Client: The target is a Rieske domain-containing protein from a Betaproteobacteria bacterium. The site mixes oily side chains, charged groups and exposed backbone. How can a nanobody cover the first while satisfying the others?

Target sequence: MARIDVTEAVQSLGAGESRALAAGGEEIALCRGDSGVFAVADLCTHAHARLTDGFVLGDLIECPLHQAQYRLDTGELVEGPECPALRTFPLIEQGGRWFVET

Starting nanobody: QVQLVESGGGLVQAGGSLRLSCAASESTFRINAMGWFRQAPGPEREFVATIRVDDGSTYYRNSVKGRFTISRDNAKNTVYLQMNNMKPEDTAVYYCAARVLLSDETRTYKNYWGQGTQVTVSS

Structure prediction before any mutation:
Amino acid sequence: MARIDVTEAVQSLGAGESRALAAGGEEIALCRGDSGVFAVADLCTHAHARLTDGFVLGDLIECPLHQAQYRLDTGELVEGPECPALRTFPLIEQGGRWFVET
Amino acid sequence: QVQLVESGGGLVQAGGSLRLSCAASESTFRINAMGWFRQAPGPEREFVATIRVDDGSTYYRNSVKGRFTISRDNAKNTVYLQMNNMKPEDTAVYYCAARVLLSDETRTYKNYWGQGTQVTVSS
Repeated sequence: MARIDVTEAVQSLGAGESRALAAGGEEIALCRGDSGVFAVADLCTHAHARLTDGFVLGDLIECPLHQAQYRLDTGELVEGPECPALRTFPLIEQGGRWFVET
Repeated sequence: QVQLVESGGGLVQAGGSLRLSCAASESTFRINAMGWFRQAPGPEREFVATIRVDDGSTYYRNSVKGRFTISRDNAKNTVYLQMNNMKPEDTAVYYCAARVLLSDETRTYKNYWGQGTQVTVSS
């Protein structure tokens, strides 16, 4: 399990912003929602769409291709076709720095 | 900075039509997509339709497919939502949104929102 410093990326995100990053062999969408910053898989489970291309809606992220809406904190599908939850990655603040665990 | 100005909302009878417009201000930032979302009384704003700027691809909420059409004016940063065969459940505040590429290098995006326009469908 890798712990990767993503402080600069987290600090660069304002409300409703998202950013793609590669960490620990994973493609990650880093998103600032209403409740905080979250890390989720960037690839949508339905298609080759990227979640960083979709809209951040409060604490949800929407796939731009199939309108699947996922909770940023849990990856749970809220609306859209039945499918597995979106993978999430722990995002941890420690000592004024931020780490994603892959 | 991108500013979005909606117009075209109002009152319509069930079965009727409305056309919404949204003009985006000129900006040095690249708009990647534009779209429409709506909020009825309740906790969540819901997706209605989006259009990608680069290839014109369109996406619709299932409940509006066949009734609503999103389009973009190629000569302007303006998108439209043609709403036909409207139903009382379409009643909501409709928000224009733009997804803006802030940094191509880091693939950093931001949502910009209009102030909303009320659409009311009477039975």

Consultant: Every structure and binding effect here is a computational prediction, not a measurement. Numbering runs sequentially along each chain.

At the start, the binder's CDR3 loop pairs its backbone with target Ser18 and Ala20 and forms salt bridges to target Glu17, Asp42 and Asp53. Its framework residues Phe37 and Trp113 together cover a hydrophobic patch, target Phe55 and Leu57. This design is the current lead until a variant beats it.

Client: I'm worried the first round, R107F+Y109E+N111F, might wreck binding. Should I be?

Consultant: Yes, binding is predicted to worsen, and the variant has no reliable pose. Binder Arg107 forms salt bridges to target Asp42 and Asp53, which phenylalanine cannot do. Binder Tyr109 hydrogen-bonds to that same Asp53, which may repel a glutamate. N111F also adds bulk beside target Phe55, so the blame cannot be assigned.

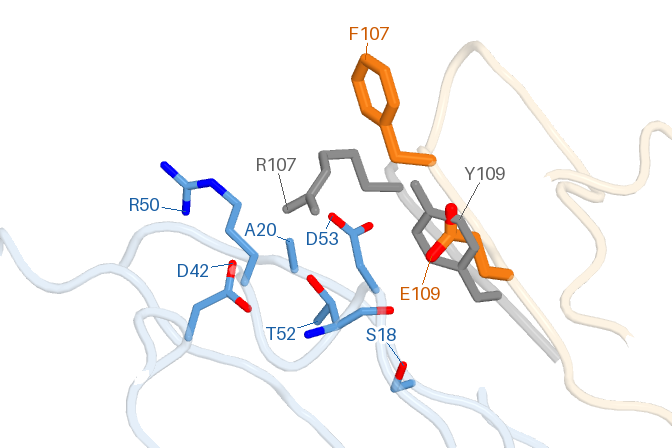
R107F and Y109E overlaid on the earlier pose near target Asp42 and Asp53, with old side chains gray, new ones orange and target residues blue. Here and below, any dashes link polar atoms that lie close in one sampled model; a bond that most other predictions lack is treated as absent in the text.

Client: Which direction does affinity move with Y59L+T108V+K110Y?

Consultant: Downward, by prediction. Binder Tyr59 rests on target Pro64 and Leu65, binder Lys110 pairs with target Glu17, and binder Thr108 only grazes the surface. Losing the ring or the charge could matter, but the new contacts are uncertain.

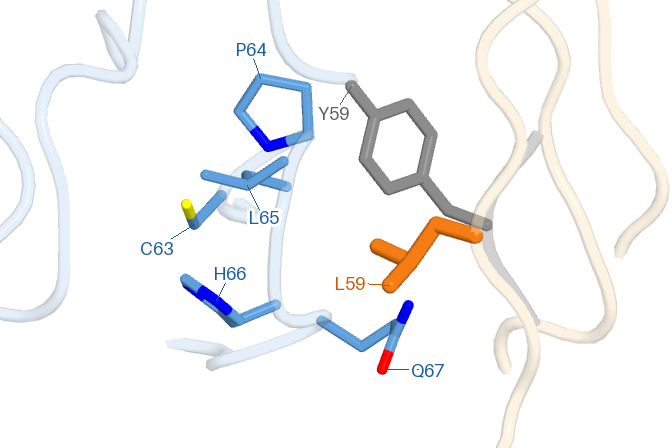
Y59L overlaid on the earlier pose beside target Pro64, Leu65 and Gln67.

Client: Y59T+R99Y: keep or toss, binding-wise?

Consultant: Toss; modelled binding worsens. Binder Arg99 hydrogen-bonds to target Ser18 and the backbone of target Thr52 and Gly54, a network tyrosine is unlikely to reproduce. Y59T also removes the ring lying against target Pro64 and Leu65. Without a dependable pose, both remain suspects.

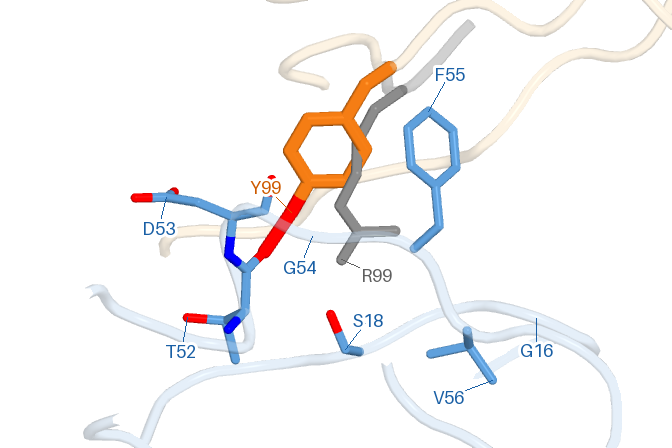
R99Y among target Ser18, Thr52, Gly54 and Phe55.

Client: Does R99W+K110T confer improved recognition of the target?

Consultant: No, recognition is expected to worsen, and the binder's placement becomes unclear. Two positive charges disappear from beside target Asp53 and Glu17. Tryptophan may also fit poorly where the flexible arginine reaches the target backbone.

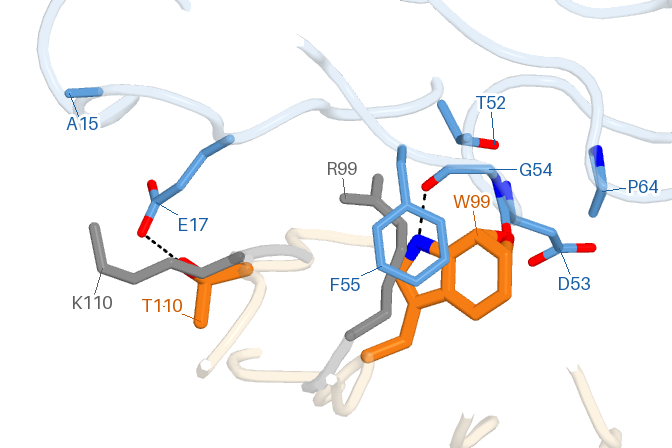
R99W and K110T with target Glu17, Asp53 and Phe55.

Client: Should I worry that A98T+R99H+N111Y might spoil binding?

Consultant: Yes, it is predicted to weaken. All three positions border target Phe55, although binder Ala98 hardly reaches it. Histidine has less reach than arginine, and tyrosine may crowd the spot where binder Asn111 bonds to the backbone of target Val56. No trustworthy pose confirms either idea.

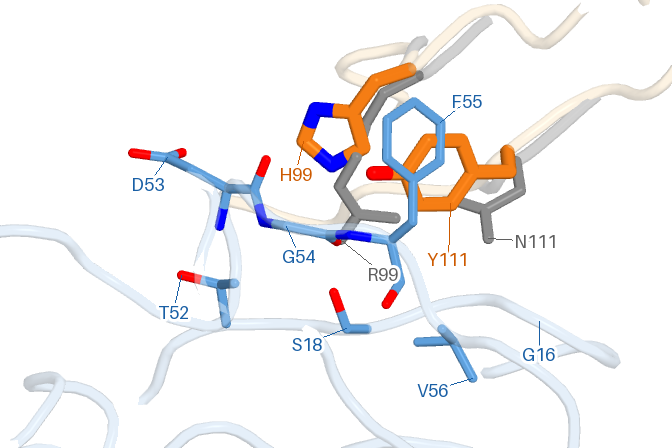
R99H and N111Y overlaid on the earlier pose near target Gly54, Phe55 and Val56.

Client: Where does affinity go with A98F+T106W+N111W?

Consultant: Computed affinity goes down. Large rings replace three small side chains, two near target Phe55 and one against target Arg19. Overcrowding is plausible, though the new arrangement is unresolved.

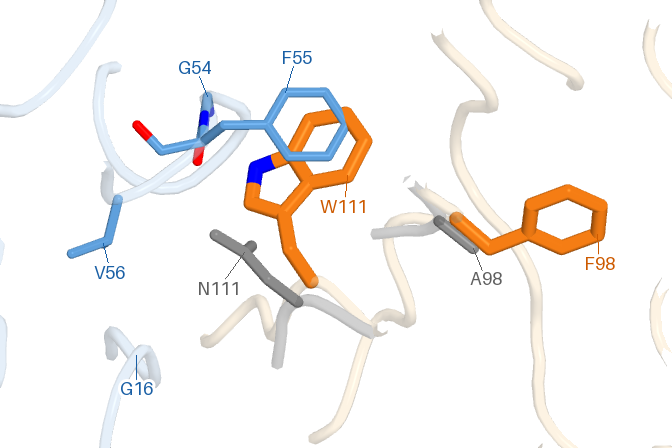
N111W and A98F overlaid on the earlier pose beside target Gly16, Phe55 and Val56.

Client: R99D alone: keep or toss?

Consultant: Keep; predicted binding improves greatly, making this the current lead. Binder Asp99 still touches target Asp53 and Phe55, but gives up arginine's hydrogen bonds and puts like charges together. Binder Thr50 also slips off target Phe55.

The benefit may lie elsewhere: binder Asn111 gains hydrogen bonds to the backbone of target Gly16 and Gly54, and binder Leu102 settles against target Glu17. That suggests a better-seated loop, rather than a site that wants negative charge.

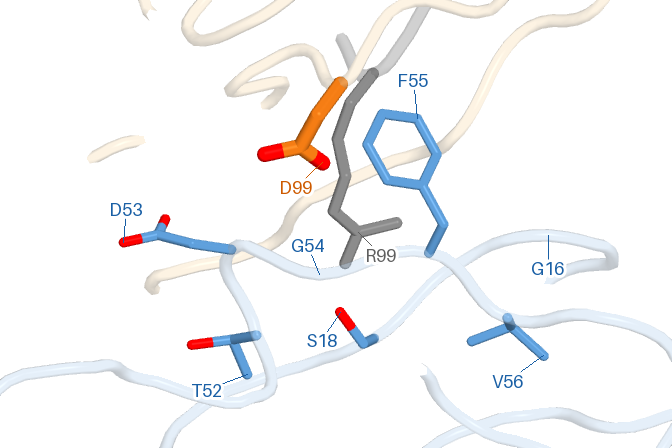
R99D with target Gly16, Asp53, Gly54 and Phe55.

Client: Does L101V+Y109F improve recognition?

Consultant: Yes, modelled recognition improves, and both substitutions join the current lead. Binder Phe109 keeps the tyrosine's backbone pairing with target Ser18 and its packing against target Thr52, so the hydroxyl looks dispensable. Binder position 101 has no lasting contact before or after. The contacts do not explain the gain.

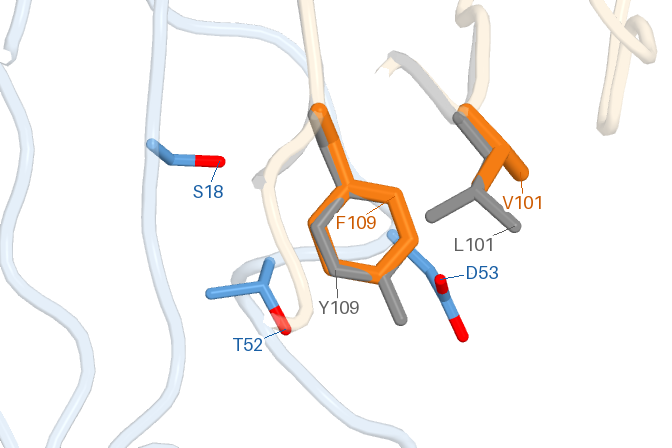
Y109F and L101V, with target Ser18, Thr52 and Asp53.

Client: I'm uneasy about T50P+R52D+L102Q. Should I be?

Consultant: Yes, binding is predicted to worsen sharply. Binder Gln102 only brushes target Glu17, where leucine packs, and binder Trp113 loses contact with target Phe55. Binder Thr50 and Arg52 make only marginal contacts; the proline does likewise and the aspartate makes none that last. Proline might distort the CDR2 strand, and aspartate may be unwelcome near target Asp53.

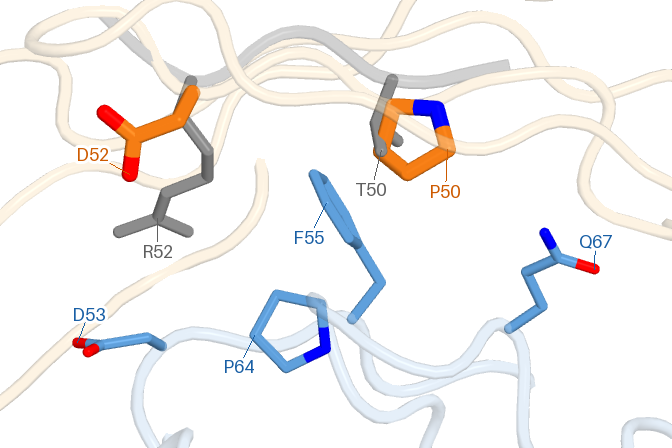
T50P and R52D near target Asp53, Phe55, Pro64 and Gln67.

Client: Which way does D99R+F109Y+N111D move affinity?

Consultant: Steeply downward in the prediction, with no credible pose. Two substitutions restore starting residues, possibly undoing the loop's new seating. The third puts a charge where binder Asn111 bonds to the backbone of target Gly16, Gly54 and Val56. Their effects cannot be separated.

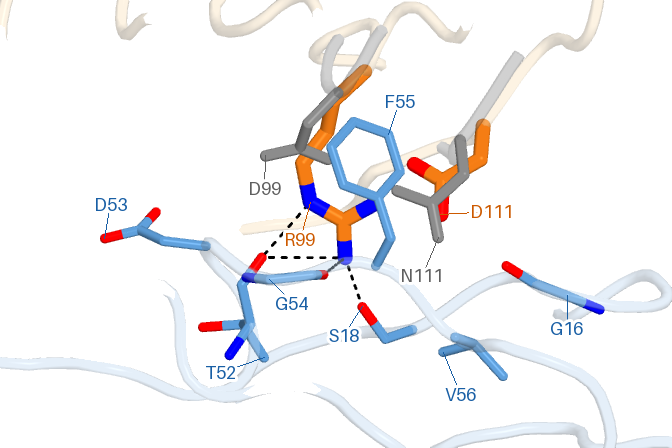
D99R and N111D with target Gly16, Asp53, Gly54 and Val56.

Client: Keep or toss R52T+D99E+F109E?

Consultant: Toss; computed binding is far worse. The binder loses a positive charge near target Asp53, lengthens an acid beside it, and trades the ring on target Thr52 for another acid. Repulsion is a reasonable guess, though the geometry is uncertain.

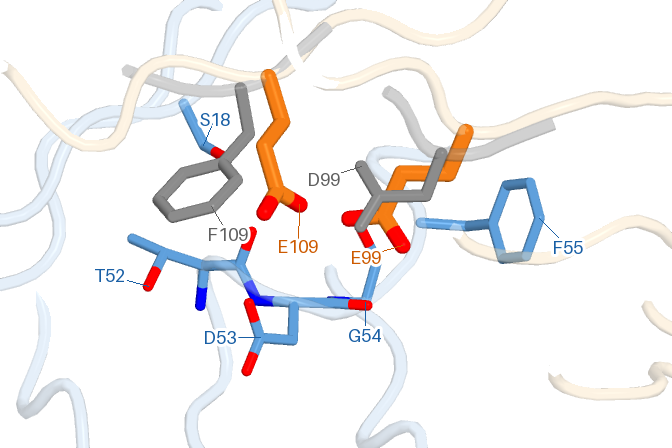
D99E and F109E near target Ser18, Thr52 and Asp53.

Client: Is the target better recognized with D99K+S103N+N111D?

Consultant: Yes, predicted recognition improves, and all three enter the current lead. Binder Lys99 removes the like-charge pairing with target Asp53 and hydrogen-bonds to the backbone of target Thr52 and Gly54, whose carbonyls suit an ammonium group. Binder Asp111 keeps the bonds to target Gly16 and Val56 but drops the one to Gly54. Binder position 103 stays out of steady contact.

Elsewhere, binder Ala33 meets target Phe55 and binder Arg107 bonds to target Thr52. Against that, binder Glu46 nears the like-charged target Glu79, and binder Thr106 and Trp113 lose a bond to target Arg19 and packing on target Phe55, respectively. Lysine is an appealing explanation, but is never tested alone.

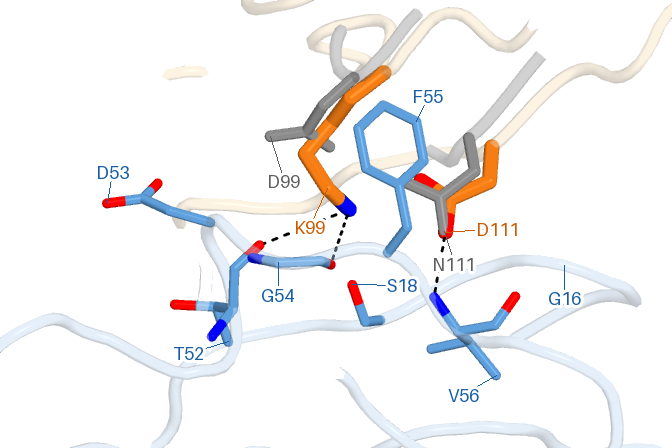
D99K and N111D with target Gly16, Thr52, Gly54 and Val56.

Client: Could R107Y+F109L+D111E wreck binding?

Consultant: No, it seems to leave predicted binding about the same, so the current lead stays. Binder Tyr107 loses the salt bridges but hydrogen-bonds to target Asp53 and lies against target Arg50 and Thr52. Binder Leu109 loses the packing on target Thr52, while binder Glu111 adds packing on target Val56 and binder Asn32 bonds to target Asp53. Gains and losses may cancel.

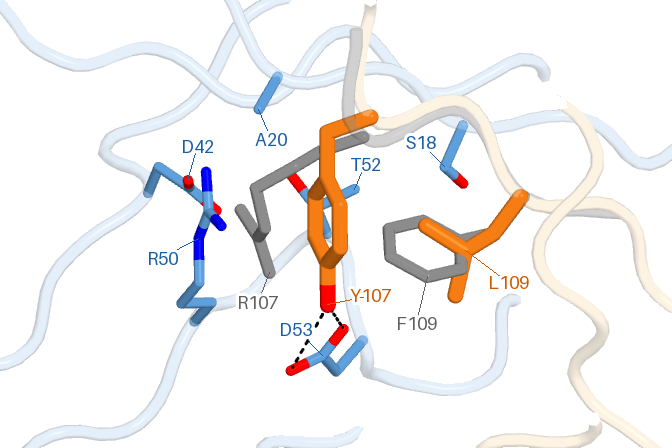
R107Y and F109L near target Asp42, Arg50, Thr52 and Asp53.

Client: Which direction does affinity take with R107V?

Consultant: Downward, as modelled. Valine preserves the backbone pairing and packing with target Ala20, but loses the salt bridges to target Asp42 and Asp53 and the bond to target Thr52. Binder Thr108 also comes off target Arg19. This lone substitution suggests that arginine's long, charged side chain contributes.

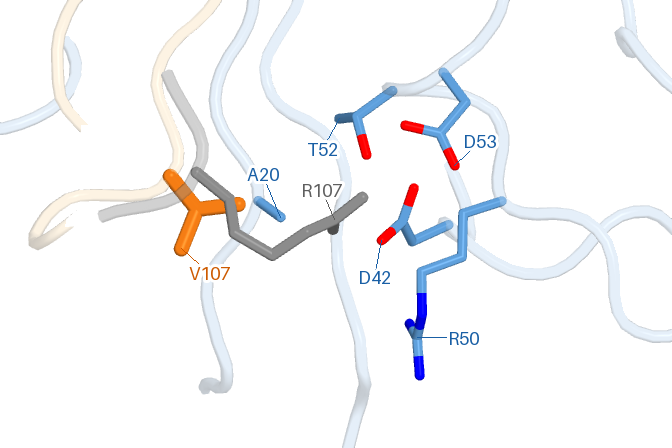
R107V with target Ala20, Asp42, Thr52 and Asp53.

Client: And R107N: keep or toss?

Consultant: Toss; binding is expected to worsen. The same contacts survive and vanish as with valine. Polarity alone seems insufficient, probably because asparagine is neutral and too short to reach the target's acids.

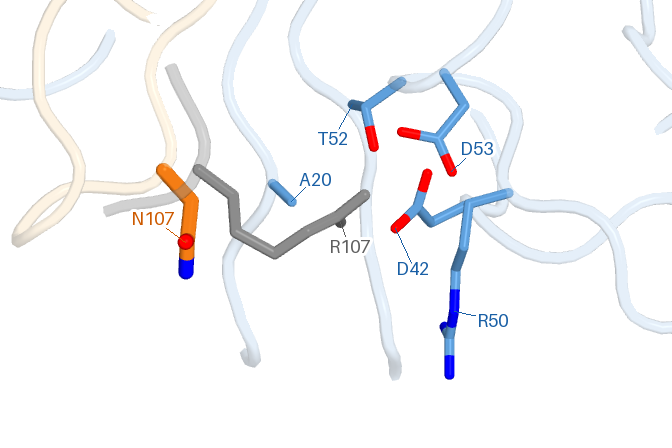
R107N with target Ala20, Asp42, Thr52 and Asp53.

Client: Does Y59W+D111Y confer better recognition?

Consultant: No, predicted recognition is much worse, and no convincing pose emerges. Binder Asp111 sits against target Gly16, Phe55 and Val56, where a ring may not fit. That agrees with earlier rounds placing aromatics there, although enlarging binder Tyr59 on target Leu65 could also hurt.

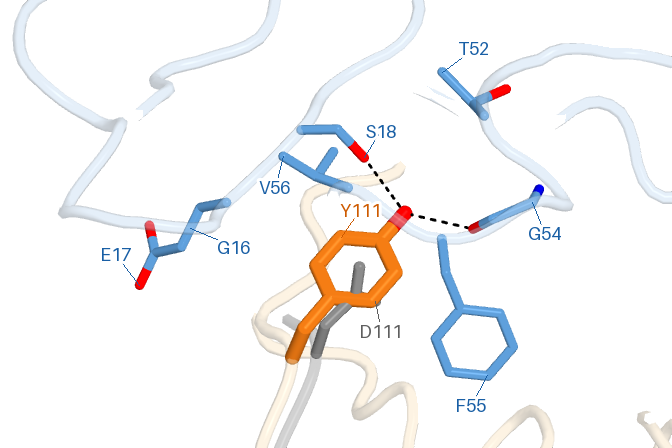
D111Y beside target Gly16, Phe55 and Val56.

Client: Should I fear for binding with R52F+A98V+D104E?

Consultant: No, the prediction is that it strengthens, and this becomes the current lead. Binder Arg52 only skims target Asp53, whereas phenylalanine rests on target Pro64, a favorable pairing of rings. Binder position 98 still just grazes target Phe55, and position 104 still lacks a steady contact. Binder Trp113 regains target Phe55 as binder Thr50 loses it. The new ring contact may explain the gain, but is not isolated.

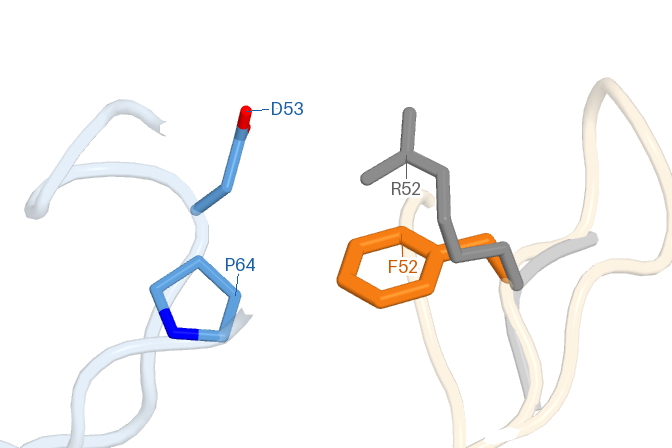
R52F near target Asp53 and Pro64.

Client: Which design is best overall?

Consultant: That last one, predicted to bind far better than the start, with a confidently modelled interface. It carries R52F+A98V+R99K+L101V+S103N+D104E+Y109F+N111D.

Final sequence: QVQLVESGGGLVQAGGSLRLSCAASESTFRINAMGWFRQAPGPEREFVATIFVDDGSTYYRNSVKGRFTISRDNAKNTVYLQMNNMKPEDTAVYYCAVKVVLNEETRTFKDYWGQGTQVTVSS

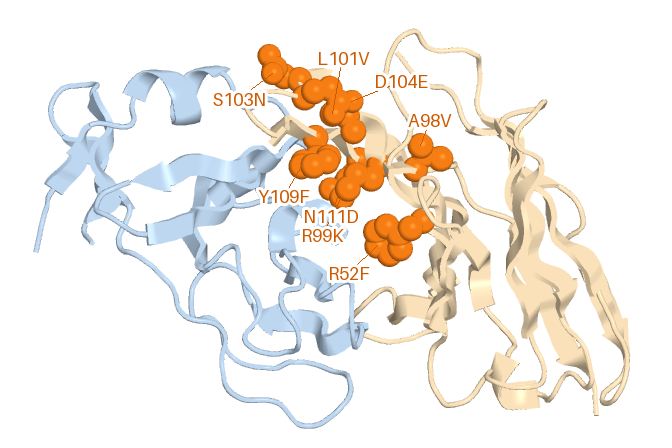
The final complex, with the target pale blue, the binder pale orange and side chains that differ from the start as orange spheres.

Client: So what does this target want from a binder?

Consultant: The predictions favor a CDR3 whose backbone at positions 107, 109 and 111 pairs with target Ala20, Ser18 and Gly16. Around it, binder Ala33, Phe37, Ala97 and Trp113 cover the target's Phe55 and Leu57 patch, binder Phe52 and Tyr59 rest on target Pro64 and Leu65, and binder Arg61 pairs with target Glu79.

At binder position 107, they favor a side chain that reaches target Asp53: arginine, or perhaps tyrosine, which holds level alongside other substitutions. Phenylalanine suits binder position 109, and compact asparagine or aspartate suits 111, with glutamate tolerated in one combination. Binder position 99 follows no simple charge rule: aspartate far outperforms arginine, yet the best design uses lysine to reach the target backbone.

In the binder, the predictions disfavor valine or asparagine at 107. They also argue against rings at 99 or 111, glutamate at 109 and replacing Tyr59 or Lys110, though those warnings rest only on combined substitutions.